The target is a type II toxin-antitoxin system VapC family toxin from the DPANN group.

Target sequence: MKQKYYLDTCIWRDYYENRSDKFRPLGEWALELLNLIIKNKDEILVSELVIKELGTEYSKGRIKDLFEINGVTILFIPTLQQQRFEAIKLSQKRKVHASDALHAVLARDNKAILVSRDNHFLELLDIVDVKKPEDLI

Starting antibody Fv, numbered sequentially along each chain: VH: QVQLVQSGAEVKKPGASVKVSCKASGYTFTKYKIHWVRQAPGQGLEWMGEIRPKSGITNYNEKFKSRVTMTRDTSTSTVYMELSSLRSEDTAVYYCARAPGRINLDLWGQGTTVTVSS VL: DIQMTQSPSSLSASVGDRVTITCRASQGILKFLAWYQQKPGKAPKLLIYSASKLHTGVPSRFSGSGSGTDFTFTISSLQPEDIATYYCQQLFSRPVTFGQGTKLEIK

Structure prediction before any mutation:
């Protein structure tokens, strides 16, 4: 069975800009995960929310270029109104941002690993499997 | 207009340092990385390193890591590349170039000629 | 480090000819390959990015193709103003590397 991965927006930014900090080659790790996904013929899910968040930093042309990855299967998934409602309730109950809750709900409902470094997802581990790129490669 | 404008030509002696500036205009300086690429006379292009203007984080080619420093001033939308302990083989044209991502260098400065001679 | 090898190193062609230059990466770089034109005394100019996408304002006679390790740059009908040196470049991983260049001359 093919594994599905839901990359949050920061992982896409790490990959696209080849980001790093003093100790961590974040962009290289994100790319290694993409290569592993391609090698295993697994799938990447992209939601409307990820596209919206990327749009705060990148033009539509840059976002289009970002998703043109040879050899990877990218599935653009819809967001249902029930998922939006659940994300709002979850956000209030768990004291996390509604966007983080929506990422988690979308990844869960699509049986995907949520790939992220955001510690806010520690509040949502009972809902969704969260991993950093370097923990998967 | 969207451009990168570099400082003027420099003549230096071996052992000295040079600092080249690259001023961005016409776009949001902090949203794009700046790379430095040099070209010795009659030779190809050689990547020296990059800087992310928002954070100041740099990544250098190992060949230059001990001698190169890249900095930026966000208030003037300017990046700087300083190369120390100059040798004659550092004679080259030095370019700054903008990267919208890991795809290309879509905007180049006009180049700065640095001549190292005794 | 990813080495980029261009072929040929130089070539001469007539106006109107189809010109092809190849670039090989020492390991897979997906589509993270760009082509630049450099005229004497000038900075390089981006022509093609993501292996096959034309940069804004670049004439349609220029094209690129390929993925992985093998890439091709084509000028469909050579014009006199296309005299230049052409470089491929990967921005897939650090260090960023360029091909050695292809000097194109008109017969």
């Amino acid at each position: 069975m093919k594994q599905k991965y839901y990359l949050d927006t920061c992982i896409w930014r790490d990959y696209y800009e080849n980001r790093s900090d003093k100790f961590r080659p974040l962009g290289e790790w994100a790319l290694e995960l993409l290569n592993l996904i391609i090698k295993n013929k697994d799938e990447i899910l992209v939601s409307e929310l990820v596209i919206k968040e990327l749009g705060t930093e990148y033009s539509k042309g840059r976002i289009k270029d970002l998703f043109e990855i040879n050899g990877v299967t990218i599935l653009f998934i819809p967001t249902l109104q029930q998922q939006r409602f659940e994300a709002i309730k979850l956000s209030q109950k768990r004291k996390v941002h509604a966007s983080d809750a929506l990422h988690a709900v979308l990844a869960r409902d699509n049986k995907a690993i949520l790939v992220s470094r955001d510690n806010h997802f520690l509040e949502l581990l009972d809902i969704v499997d969260v991993k950093k790129p370097e923990d998967l490669i | 207009q969207v451009q990168l404008v570099q400082s003027g030509a420099e003549v230096k002696k071996p052992g000295a340092s040079v600092k080249v500036s690259c001023k961005a205009s016409g776009y949001t300086f902090t949203k794009y990385k700046i790379h430095w690429v040099r070209q010795a006379p009659g030779q190809g292009l050689e990547w020296m390193g990059e800087i992310r203007p928002k954070s100041g984080i740099t990544n250098y080619n190992e060949k230059f890591k001990s001698r190169v420093t890249m900095t930026r001033d966000t208030s003037t939308s300017t990046v700087y590349m300083e190369l120390s302990s100059l040798r004659s083989e550092d004679t080259a044209v030095y370019y700054c170039a903008r990267a919208p991502g890991r795809i290309n260098l879509d905007l180049w400065g006009q180049g700065t000629t640095v001549t190292v001679s005794s | 480090d990813i080495q980029m090898t261009q072929s040929p190193s130089s070539l001469s062609a007539s106006v109107g000819d189809r010109v092809t230059i190849t670039c090989r990466a020492s390991q897979g770089i997906l589509k993270f390959l760009a082509w630049y034109q450099q005229k004497p005394g000038k900075a390089p100019k981006l022509l093609i990015y993501s292996a096959s996408k034309l940069h804004t304002g670049v004439p349609s006679r220029f094209s690129g193709s390929g993925s992985g390790t093998d890439f091709t740059f084509t000028i469909s009908s050579l014009q006199p103003e296309d005299i230049a040196t052409y470089y491929c470049q990967q921005l897939f991983s650090r260090p960023v590397t360029f091909g050695q260049g292809t000097k194109l001359e008109i017969k």

All structures here are modelled, and effects on binding are predicted from them rather than measured.

What does light F92W do to a CDR-L3 position that rests against target L31?

Result: The variant scores far below the starting design, which remains the current lead. The model cannot place it reliably on the target, so there are no new contacts to inspect. Tryptophan's double ring may be too broad for the space phenylalanine fills.

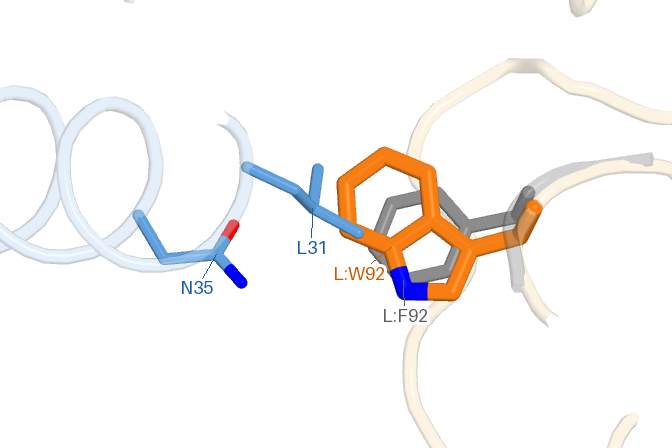
Light F92W is shown with the old side chain in gray, the new one in orange, and target L31 and N35 in blue. These views use one predicted model apiece and draw its polar contacts as dashes; the text follows the consensus of the predictions, so the two can differ.

How does light S93R fare one position along?

Result: It ranks higher and becomes the current lead. Serine only grazes target N18 and E28, whereas arginine forms salt bridges with target E28 and E32 and lies against L31. Heavy R102 loses its packing on target Y16, but bringing a positive charge to this acidic helix face apparently outweighs that.

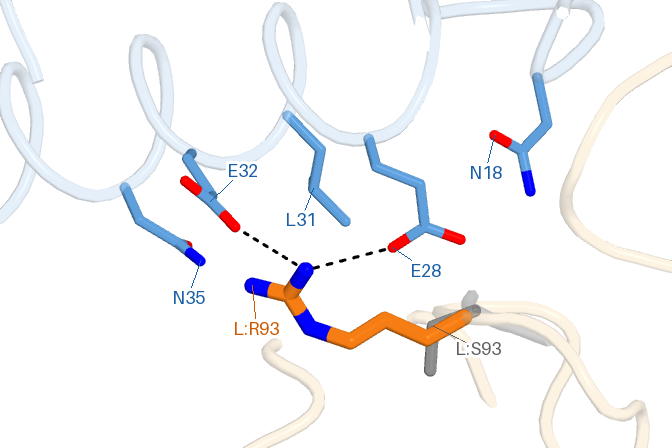
Light S93R appears with target N18, E28, L31, E32 and N35.

What happens with heavy P100L + heavy G101I + light F32L?

Result: Predicted binding is much weaker, and the set is dropped. In the current lead, the heavy P100 backbone hydrogen-bonds to target Y16 and R62, heavy G101 brushes Y16, and light F32 meets target Y15 and L31. The variant finds no dependable placement. Added bulk could distort CDR-H3, but no single replacement can be blamed.

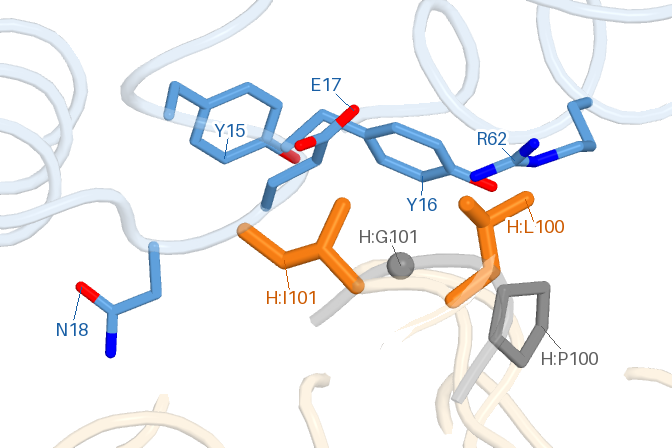
Heavy P100L + G101I is overlaid on the earlier pose, with target Y15, Y16, E17, N18 and R62.

What comes of removing a charge from CDR-L1 with light K31N?

Result: By the model, this design is more likely to bind, and it takes the lead. Asparagine keeps lysine's contact with target N70 and adds a hydrogen bond to the backbone of target E68. A short amide seems well matched to this loop.

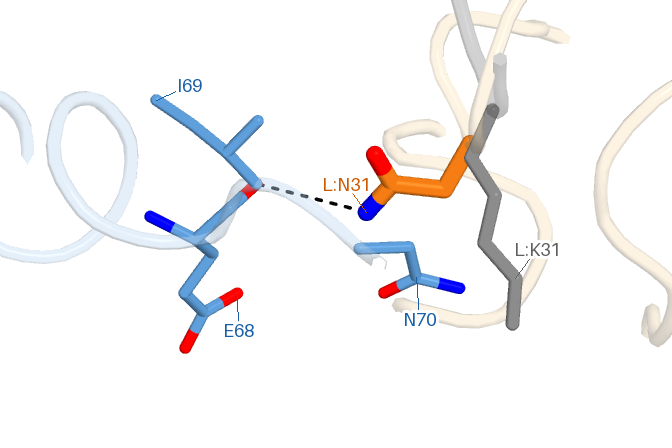
Light K31N sits beside target E68, I69 and N70.

Does an aromatic ring in CDR-H2, heavy I57F, make a difference?

Result: The ranking is about the same, so isoleucine stays. It only skims target S20 and D21, while phenylalanine packs against both and reaches K22. Such a polar stretch may offer a hydrophobic ring little reward.

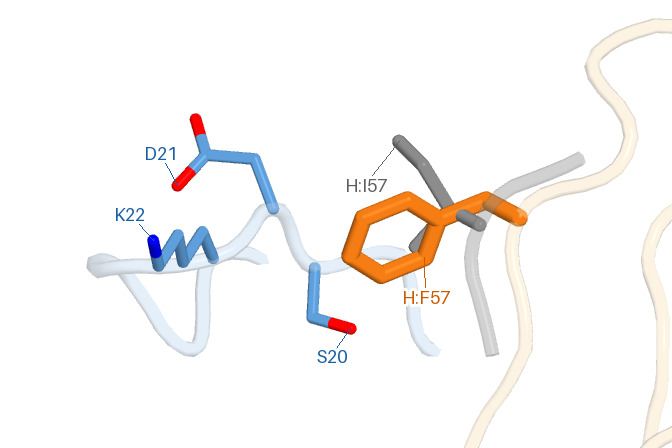
Heavy I57F is drawn with target S20, D21 and K22.

How does CDR-H3 respond to heavy P100W?

Result: The variant scores below the current lead and is set aside. Tryptophan lies against target G61, R62 and D65 and retains proline's backbone hydrogen bond to R62, but not the one to Y16. Light F32 gains contact with target L31, yet heavy R102 loses its links to target G27 and E28, and light N31 its bond to target E68. The large ring seems to fit at the expense of polar contacts elsewhere.

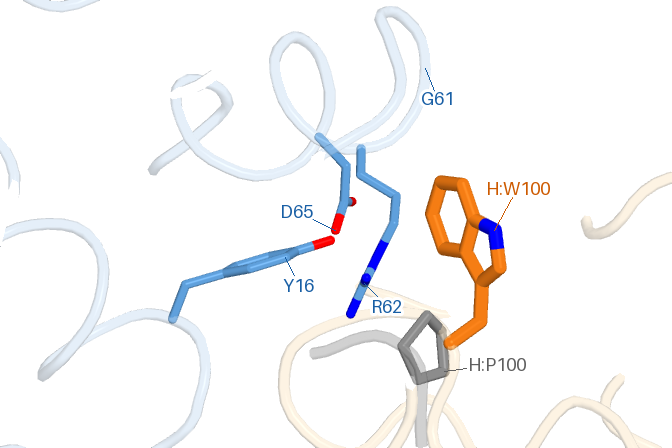
Target Y16, G61, R62 and D65 accompany heavy P100W.

What if the same loop carries heavy R102S?

Result: It ranks far lower, and arginine is retained. Arginine hydrogen-bonds to target N18 and the backbones of Y15, Y16 and G27, packs against Y15, N18 and L31, and pairs with E28. With serine, the antibody sits differently and this position touches only target E32. That suggests the long side chain anchors the pose.

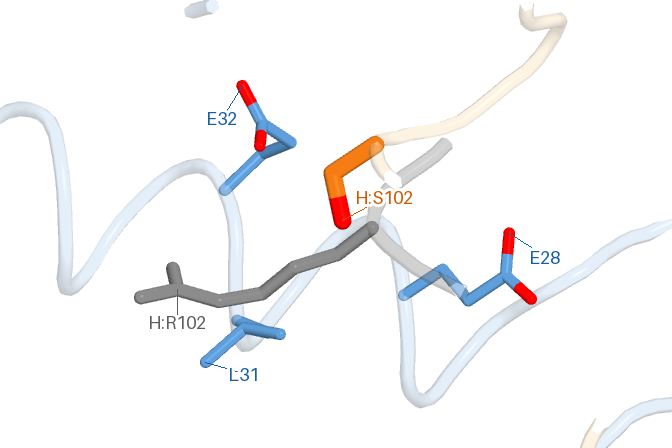
Heavy R102S is shown with the old binder overlaid on the new pose, near target E28, L31 and E32.

What does adding a hydroxyl through light F92Y do?

Result: Predicted binding is stronger, and the replacement is carried forward. Tyrosine preserves the ring's contact with target L31 and adds a hydrogen bond to N35, one helical turn away. Set against the tryptophan round, this suggests that the site accepts a polar tip more readily than a wider ring.

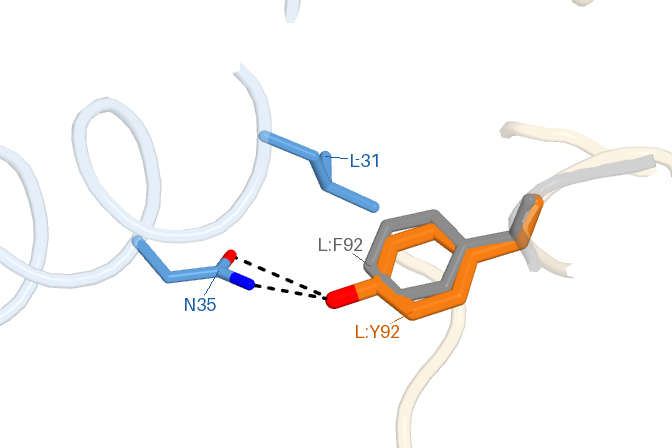
Light F92Y appears alongside target L31 and N35.

How does heavy P100A + light F32L + light V96Y compare?

Result: The trio scores above the current lead and replaces it. Light Y96 hydrogen-bonds to target N18, where valine has no lasting contact. Heavy A100 gives up proline's bonds to target Y16 and R62, and light L32 only grazes target Y15, on which phenylalanine rests.

Elsewhere, light S67 gains contact with target N70, heavy R102 lets go of target G27 and L31, and light L30 loses its packing on target I38. The new hydrogen bond may offset these losses, but this round cannot assign credit. It does show that light F32L, part of the earlier rejected set, is tolerable in other company.

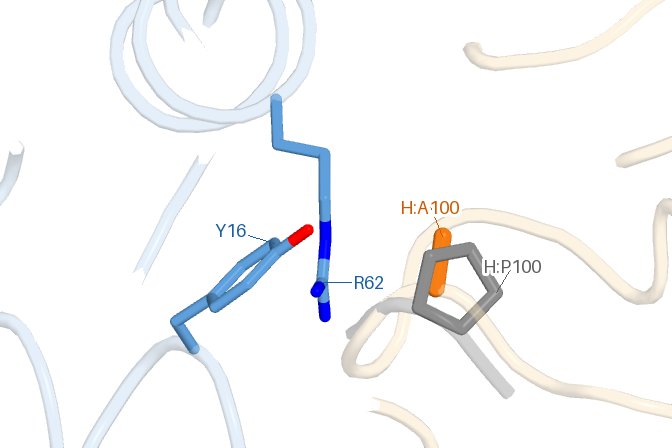
Heavy P100A is drawn with target Y16 and R62.

What follows from enlarging a hydrophobic CDR-H3 residue with heavy I103W?

Result: The model finds binding much less likely, so isoleucine remains. Tryptophan keeps the contact with target Y16 and reaches D65 and L66. Light K53 gains packing and a salt bridge with target D65, while heavy K31 loses its backbone bond to target R62. These contacts do not explain so large a drop, though crowding is possible.

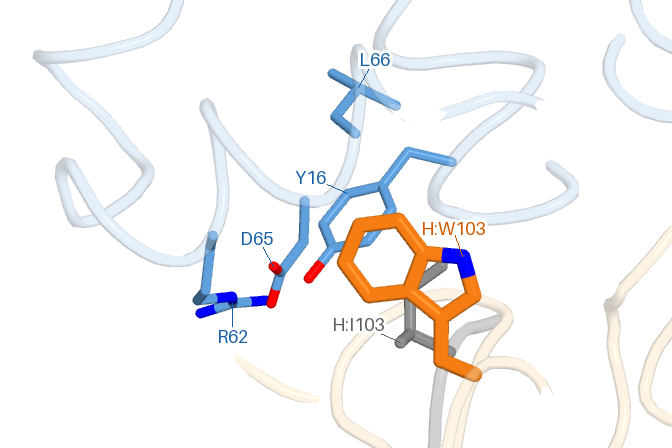
Heavy I103W is shown among target Y16, R62, D65 and L66.

Where does an amide in place of arginine, heavy R102N, leave the design?

Result: It ranks lower, and the current lead stands. The backbone-to-backbone bond with target Y16 survives, but the packing and hydrogen bonds with target Y15 and N18 disappear. Asparagine is polar, yet like serine it probably lacks the necessary reach.

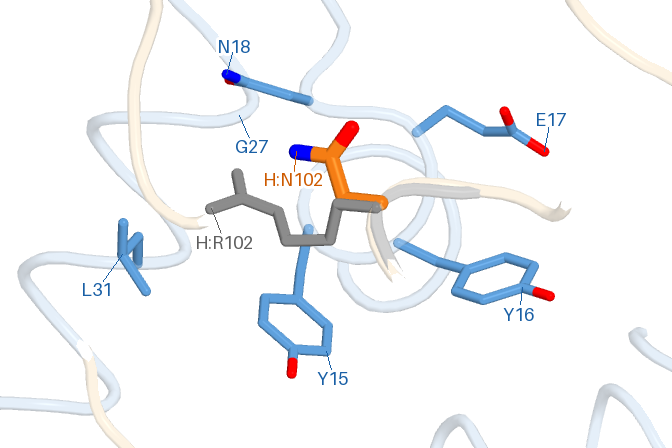
Heavy R102N appears with target Y15, Y16, E17, N18, G27 and L31.

What is the effect of heavy R102L + light L30Y + light R94I?

Result: This combination scores far below the current lead and is discarded. Both arginines hydrogen-bond to the target's Y15 to N18 stretch, while light L30 makes only glancing contacts, including target I38 and N70. The variant has no trustworthy modelled placement. Losing two side chains that donate hydrogen bonds is a plausible cause, although the tyrosine may also contribute.

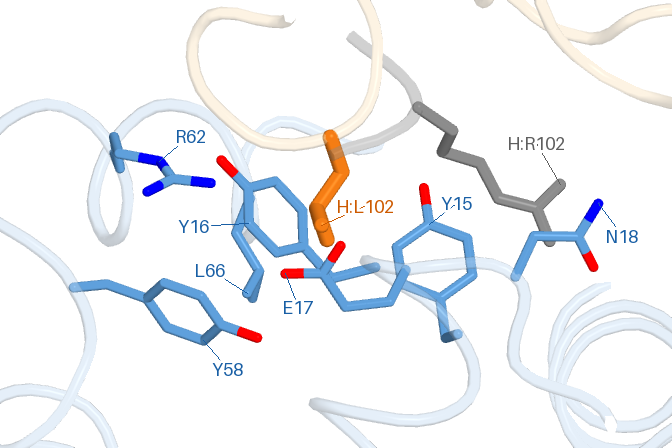
Heavy R102L is overlaid on the earlier pose, with target residues including Y15, Y16, E17 and N18.

How does the heavy-chain set K31Y + Y32Q + A100L perform?

Result: Predicted binding is weaker, and none of the three is kept. In CDR-H1, heavy Y31 lacks lysine's backbone bond to target R62, and heavy Q32 barely reaches that residue, against which tyrosine packs. Heavy L100, like alanine, only brushes target Y16 and R62. Heavy K33 and R102 gain bonds to the backbones of target N18 and G27, respectively, but the looser hold on R62 may matter more.

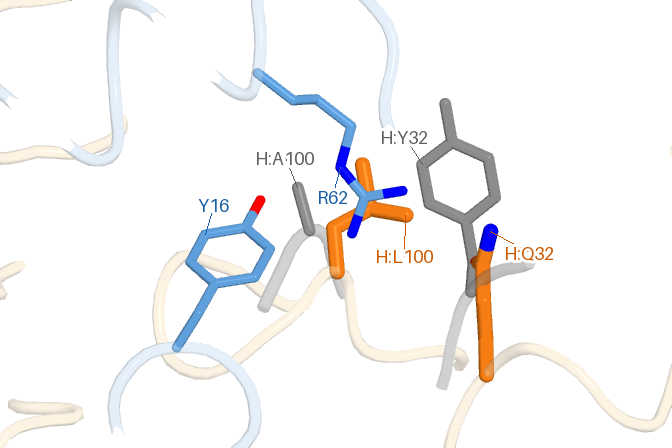
Heavy Y32Q + A100L is drawn with target Y16 and R62.

Does side-chain branching matter in light L32I?

Result: The two designs rank about level, and leucine stays. Either residue makes only faint contact with target Y15. Light L30 regains its packing on target I38, with no evident benefit.

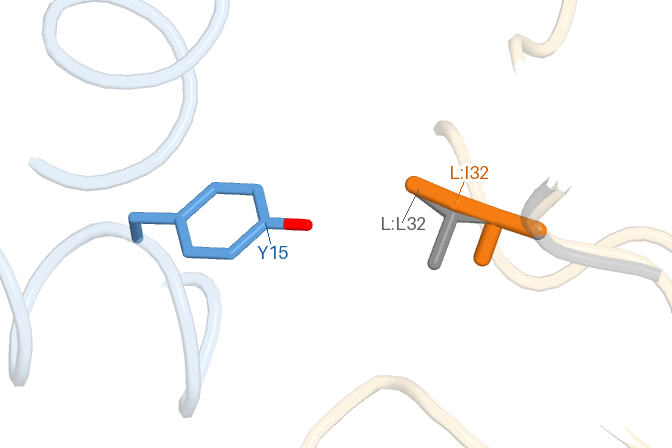
Light L32I appears beside target Y15.

The best design overall ranks far higher than the start and has a confidently predicted interface. It carries heavy P100A and light K31N + F32L + F92Y + S93R + V96Y.

Final sequence: VH: QVQLVQSGAEVKKPGASVKVSCKASGYTFTKYKIHWVRQAPGQGLEWMGEIRPKSGITNYNEKFKSRVTMTRDTSTSTVYMELSSLRSEDTAVYYCARAAGRINLDLWGQGTTVTVSS VL: DIQMTQSPSSLSASVGDRVTITCRASQGILNLLAWYQQKPGKAPKLLIYSASKLHTGVPSRFSGSGSGTDFTFTISSLQPEDIATYYCQQLYRRPYTFGQGTKLEIK

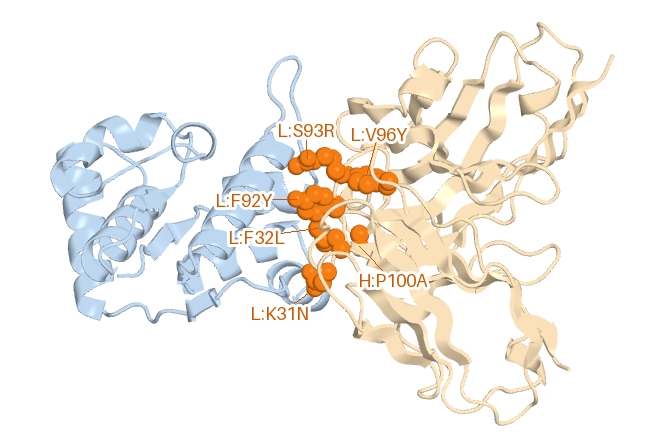
The whole final complex shows the target in pale blue, the binder in pale orange, and side chains that differ from the start as orange spheres.

Against this target, the predictions favor a network of hydrogen bonds to its Y15 to N18 stretch. Arginine at heavy 102 is the best-supported anchor, accompanied by heavy K33, light R94 and light Y96, with a medium-sized isoleucine at heavy 103 against target Y16. The target helix bearing L31, E32 and N35 prefers tyrosine at light 92 and a long, positive side chain at light 93. The target's E68 to N70 loop suits a short amide at light 31, with light K53 pairing with E68, while heavy K31 and Y32 hold target R62 and light Y49 meets target D65.

The predictions argue against tryptophan at light 92, heavy 100 or heavy 103, and against shortening heavy R102. A small residue looks safest at heavy 100. Extra packing alone brings no clear gain in these rounds, whereas every accepted change in the lead adds a hydrogen bond or salt bridge.